# Substitutions in a nanobody designed against a NIPSNAP domain-containing protein

Our target was a NIPSNAP domain-containing protein from Chloroflexota, possibly just one domain of it: MAIVERRIFYGKVGKRHLLIAQMRELDGLFQQFRIPFKTRLMSDFNSGSTDRIIFETEYDNPGDLEAAEAGGFSNPEAEQTFSQWSAKLNDLILYAEVNHWQNQD

The nanobody began as this sequence: QVKLEESGGGLVQAGGSLRLSCAASGRTSSIFETGWFRQTPGKERELVAAIESTLFITHYADSVKGRFTISRDNAKSTVYLQMNSLKPEDTAVYYCAAKLYGDDLDYWGPGTQVTVSS

The site combined target helices, carrying residues such as L26, L65, E69 and F82, with strands bearing E5, R7 and F9. Every structure and binding effect here was computed, and none was measured.

Numbering runs sequentially along each chain, without an antibody scheme. Substitutions always belong to the binder, and the residues they contact belong to the target. Each trial was compared with the parent sequence, meaning the best design up to that point.

## Trial 1: T54->H

We begin in CDR2 with T54->H. The starting design had no reliable pose, so the threonine's contacts were unknown.

This was predicted to strengthen binding greatly, and it gave us a new parent sequence. H54 hydrogen-bonded to target E69 and rested against E69 and F73. Its polar ring probably suited a spot with an acid beside an aromatic side chain.

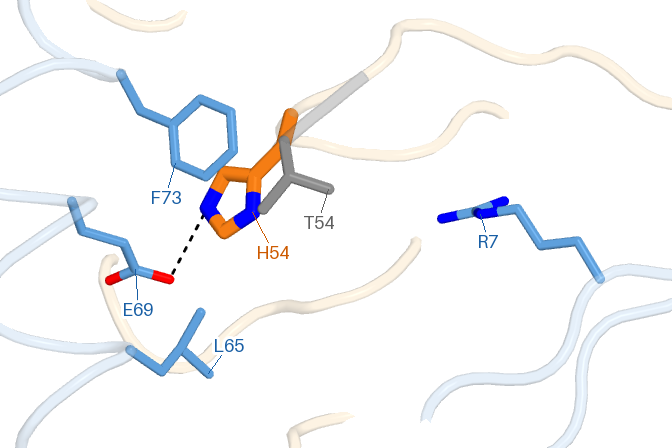
T54->H near target E69 and F73, with the old side chain gray, the new one orange and target residues blue. Here and below, any dashes link polar atoms that lie close in one sampled model; a bond that most other predictions lack is treated as absent in the text.

## Trial 2: H54->R + F56->H

Next, H54 at target E69 and F73 became arginine. Binder F56, which lay against E79 and S83 with a backbone hydrogen bond to S86, became histidine.

The modelled interaction was essentially unchanged, so the parent sequence stayed. R54 formed a salt bridge with E69 and reached L65, while H56 lost its packing on E79. A gain may have offset a loss.

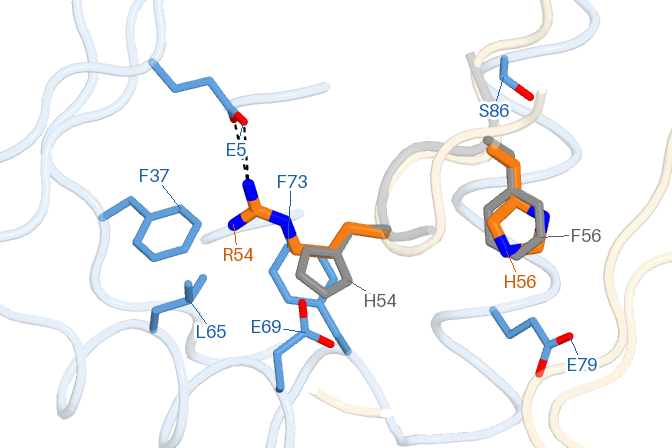
H54->R + F56->H, with target L65, E69, F73, E79 and S86.

## Trial 3: L55->F + Y101->F

Binder L55 sat among target L26, F30 and F82, and Y101 in CDR3 touched L65 and H100. Both became phenylalanine.

Predicted binding weakened sharply, and the pair was dropped. No dependable pose emerged. The larger ring at 55 may have crowded its pocket, but we cannot separate that from losing the tyrosine's hydroxyl.

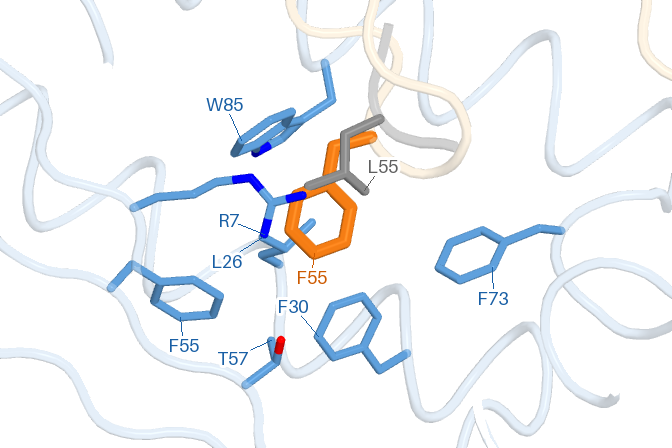
L55->F beside target L26, F30, F73 and W85.

## Trial 4: S29->K + Y101->R

Here S29 in CDR1, which only grazed target E69, became lysine, while Y101, against L65 and H100, became arginine.

The modelled interaction got stronger, and both substitutions entered the parent sequence. R101 made salt bridges with E5 and E69 and packed against E5, Y59 and L65, although it also approached the positive R7. K29 merely brushed E69 and S74, and binder H54 lost its hydrogen bond. The arginine's pairing with the acids was the likelier source of the gain, though it was not tested alone.

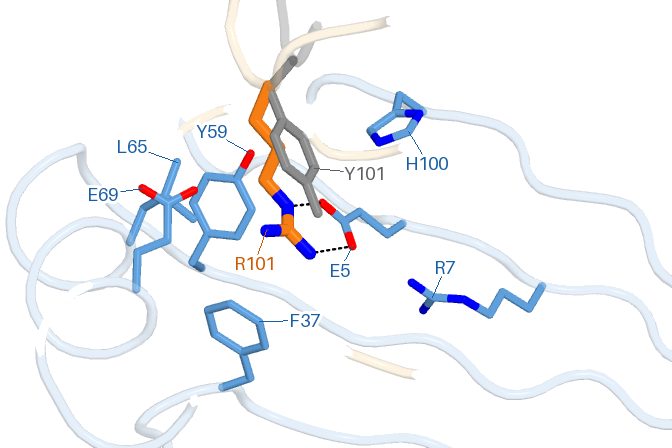
Y101->R among target E5, R7, Y59, L65 and E69.

## Trial 5: I57->T

Back in CDR2, I57 nestled against target F9, W85 and L89. Threonine kept its branched shape but was smaller and polar.

This single substitution was predicted to weaken binding severely and was discarded. The complex could no longer be placed with confidence, suggesting that this hydrophobic patch needed a fuller, nonpolar partner.

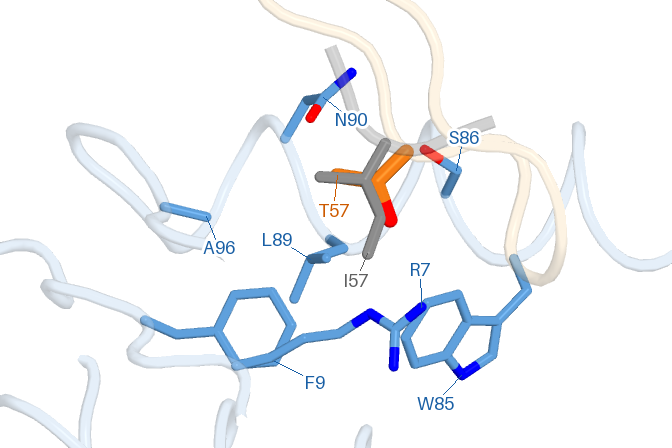
I57->T with target F9, W85 and L89.

## Trial 6: L55->G

What about removing a side chain altogether? Binder L55 now contacted target R7, L26, F30 and F82.

With glycine there, the modelled interaction became far weaker, so leucine stayed. G55 scarcely reached F82, and the pose shifted: binder F56 left E79 and S83 for R7, L26 and F30. The neighbour apparently moved into the vacated pocket at the cost of its own contacts.

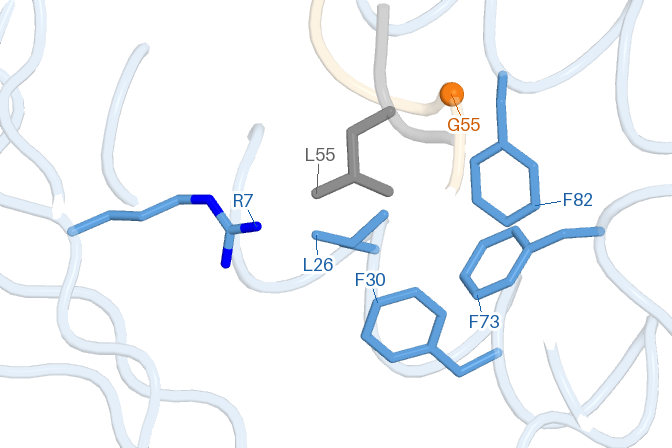
L55->G with target R7, L26, F30 and F82.

## Trial 7: E52->I + I57->Y

Binder E52 formed a salt bridge with target R7, and I57 lay against F9, W85 and L89. They became isoleucine and tyrosine.

Predicted binding fell steeply, and neither was kept. Without a trustworthy pose, we can only infer why: the charge pairing was gone, and tyrosine may have been too bulky. Either could have been enough.

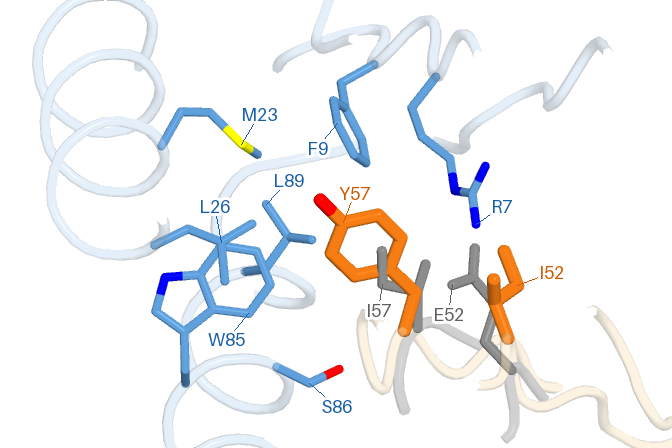
E52->I + I57->Y near target R7, F9, W85 and L89.

## Trial 8: F32->L + L55->F

F32 in CDR1, which covered target E5, R7, V98 and H100, became leucine. L55, against R7, L26, F30 and F82, became phenylalanine.

The pair was predicted to weaken binding greatly and was set aside. As in trial 3, a design with phenylalanine at 55 had no convincing pose. That again hinted at crowding, although losing the ring at 32 may also have mattered.

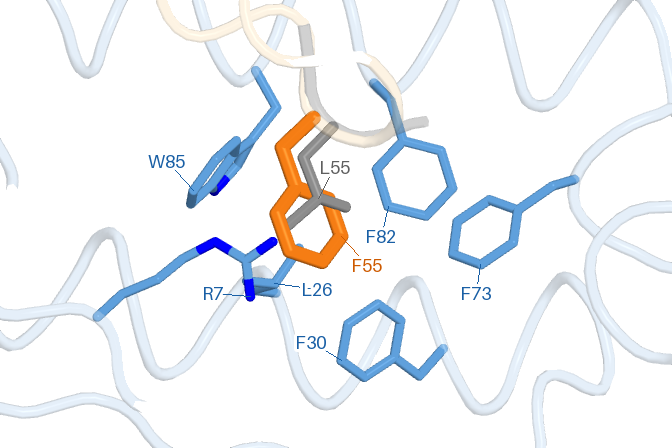
L55->F with target R7, L26, F30 and F82.

## Trial 9: H54->R + F56->G

Binder H54 touched target F73, while F56 lay along E79, F82 and S83, its backbone bonded to S86. They became arginine and glycine.

The modelled interaction got much weaker, leaving the parent sequence in place. R54 formed salt bridges with E5 and E69 and packed on F37 and F73, but came near the like-charged R7. G56 hardly touched S86, and binder F32 lost E5 and R7. Since R54 had been tolerated in trial 2, the missing ring at 56 was a plausible cause, as was competition with the newer R101 for the same acids.

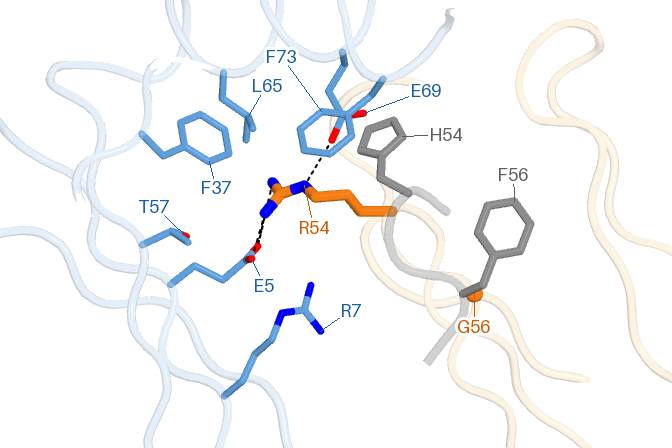
H54->R + F56->G, with target E5, R7, F37, E69 and F73.

## Trial 10: R101->K

Now consider a swap that preserved charge. Binder R101 bridged target E5 and E69 and packed against E5, Y59 and L65.

Lysine was predicted to weaken binding markedly, so arginine remained. K101 kept the E5 salt bridge and the L65 contact but lost E69 and Y59, and binder F32 came away from E5 and R7. Charge alone seemed insufficient: arginine's broad guanidinium group probably spanned the acids in a way lysine could not.

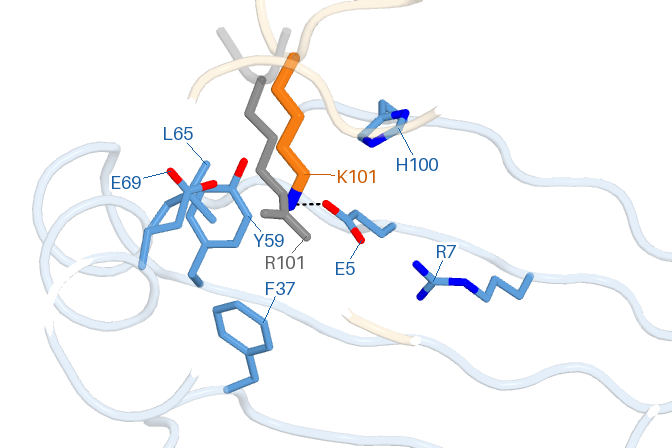
R101->K among target E5, Y59, L65 and E69.

## Trial 11: F56->H + I57->L

Binder F56, along target E79, F82 and S83, became histidine. Its neighbour I57, against F9, W85 and L89, became leucine.

The modelled interaction got weaker, and the pair was not retained. H56 gained a hydrogen bond to S83 but lost F82, while L57 kept the isoleucine's partners and added S86. Less hydrophobic packing at 56 or an altered shape at 57 may have outweighed the additions.

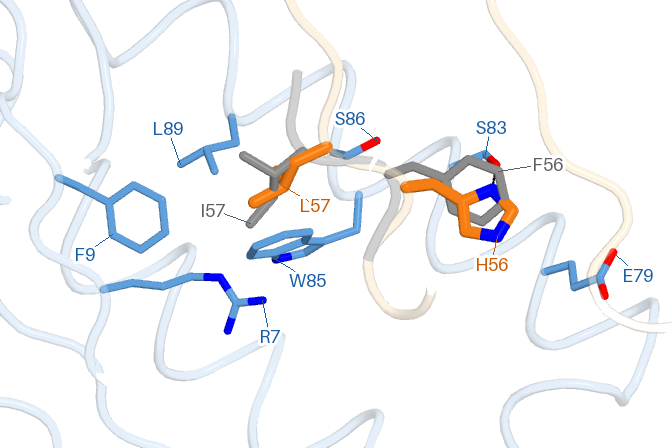
F56->H + I57->L with target F9, E79, S83, W85 and L89.

## Trial 12: S30->Y + G102->R

Binder S30 only skimmed target E69, and G102 in CDR3 had no lasting contact. They became tyrosine and arginine.

Together they were predicted to strengthen binding, and this became the parent sequence. Y30 hydrogen-bonded to E66 and lay over E66, E69 and A70. R102 packed against L65 and formed salt bridges with E66 and E69. Both plausibly helped by engaging this acidic helix, though their shares were unknown.

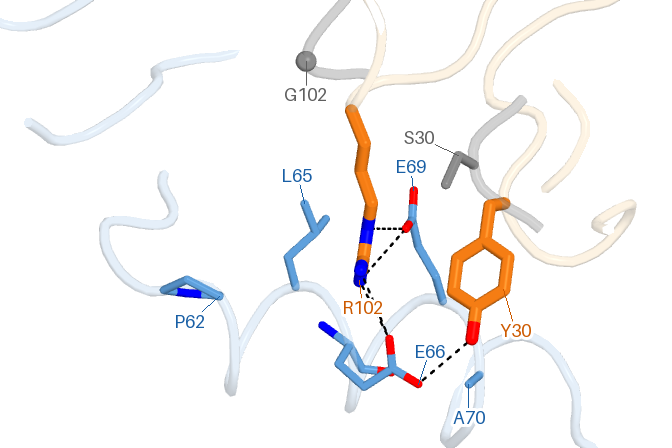
S30->Y + G102->R beside target L65, E66, E69 and A70.

## Trial 13: H54->R + R101->Y

Here H54, against target E69 and F73, became arginine. R101, bridging E5 and E69, returned to tyrosine.

Predicted binding dropped a long way, and the parent sequence stood. R54 paired with E69, but Y101 touched only L65 and H100. Binder Y30 also lost E69 and A70, and L55 lost F73. An arginine at 54 apparently could not replace the one at 101.

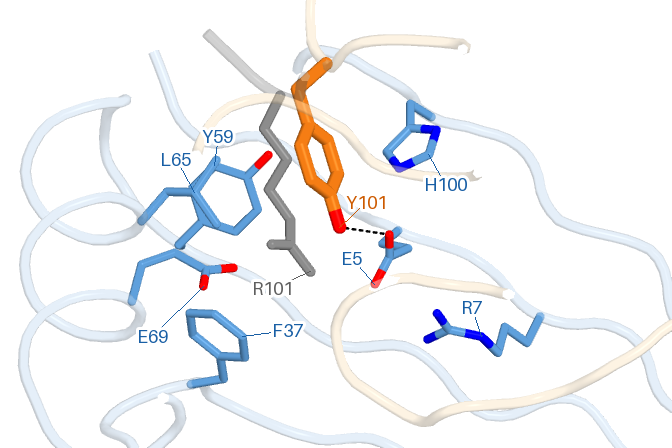
R101->Y with target E5, L65, E69 and H100.

## Trial 14: L55->H + I57->L

Binder L55, now surrounded by target R7, L26, F30, F73 and F82, became histidine. I57, against F9, W85 and L89, became leucine.

The modelled interaction weakened drastically, and both were rejected. No reliable pose remained. Because L57 had allowed one in trial 11, suspicion fell mainly on a polar ring entering the largely hydrophobic pocket at 55.

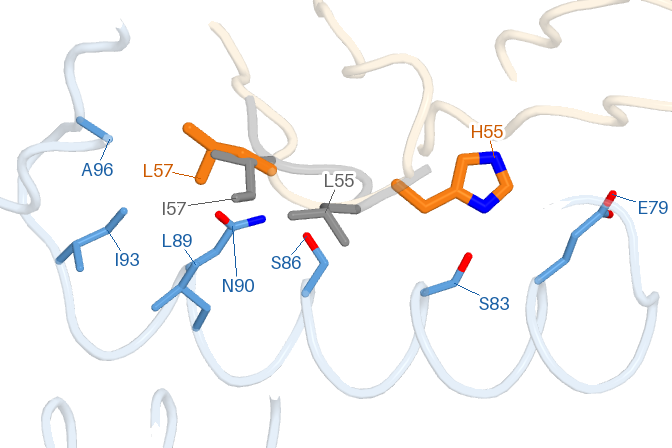
L55->H + I57->L, with target E79, S83, S86 and L89.

## Trial 15: F56->M + R101->E

Methionine replaced binder F56 along target E79, F82 and S83. Glutamate replaced R101, reversing the charge beside E5 and E69.

This combination was predicted to weaken binding greatly and went no further. M56 preserved the phenylalanine's contacts, whereas E101 lost the salt bridges and sat near the similarly charged E69. That made the charge reversal the likelier cause.

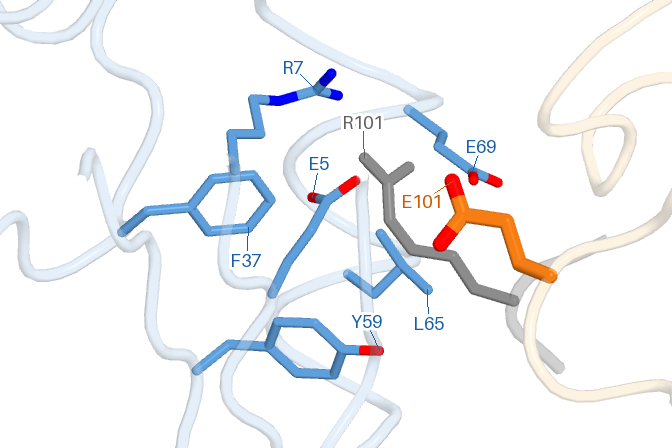
R101->E with target E5, R7, L65 and E69.

## Trial 16: Y30->F + F56->L

Binder Y30, hydrogen-bonded to target E66 and packed on E66, E69 and A70, lost its hydroxyl. F56, along E79, F82 and S83, became leucine.

Binding was predicted to weaken, so the parent sequence was kept. The binder's new F30 touched only L65, while L56 retained the old partners. Elsewhere, binder H59 lost its hydrogen bond and packing with A96. The hydroxyl may have held the ring in place, although the leucine could also have contributed.

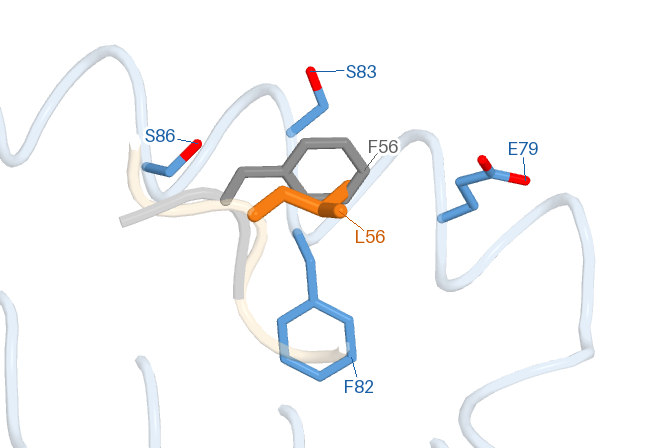
F56->L along target E79, F82, S83 and S86.

## Trial 17: L105->S

L105 in CDR3, which made no persistent contact with the target, became serine.

The modelled interaction stayed about the same, and the substitution was not adopted. Serine made no steady contact either, as expected for a position outside the interface.

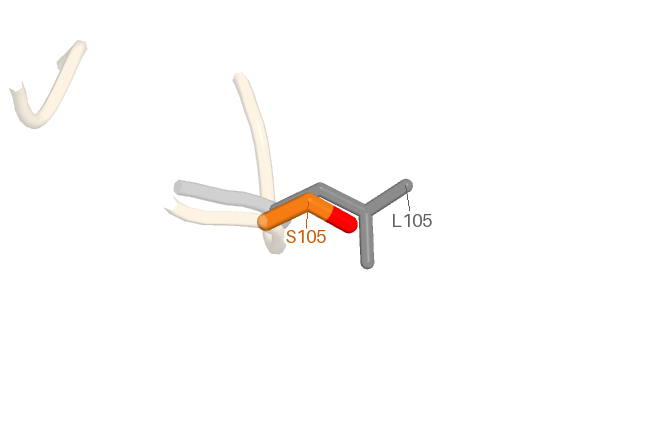
L105->S, with no target residue close enough to be drawn.

## The resulting design and what this target wants

The best design came from trial 12 and carried S29->K + S30->Y + T54->H + Y101->R + G102->R. It had a confidently modelled interface and far stronger predicted binding than the start.

Its sequence was: QVKLEESGGGLVQAGGSLRLSCAASGRTKYIFETGWFRQTPGKERELVAAIESHLFITHYADSVKGRFTISRDNAKSTVYLQMNSLKPEDTAVYYCAAKLRRDDLDYWGPGTQVTVSS

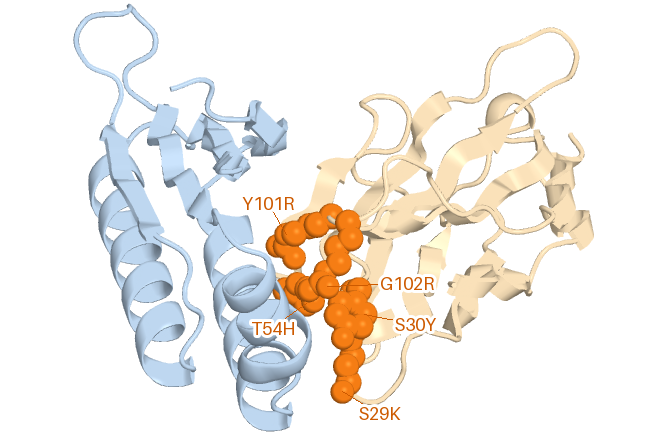
The whole final complex, with the target pale blue, the binder pale orange and side chains that differ from the start as orange spheres.

So what should you take away? The predictions favored a hydrophobic core in CDR2: leucine at 55 among target L26, F30, F73 and F82, phenylalanine at 56 along E79, F82 and S83, and isoleucine at 57 against F9, W85 and L89. Histidine at 54, beside E69 and F73, gave the clearest single gain.

Next to that core, they favored arginine at 101, bridging target E5 and E69, and the pairing of tyrosine at 30 with arginine at 102 around E66. Binder E52 met target R7, F32 covered V98 and H100, and H59 bonded to the backbone of A96, though none of these was varied alone.

The clearest things to avoid were glycine at 55, threonine at 57 and lysine at 101. Designs with a ring at 55, glycine at 56, or tyrosine or glutamate replacing R101 also fared much worse, always alongside another substitution. Overall, the predictions favored closely fitting nonpolar side chains in the hydrophobic patches and well-placed arginines at the acids.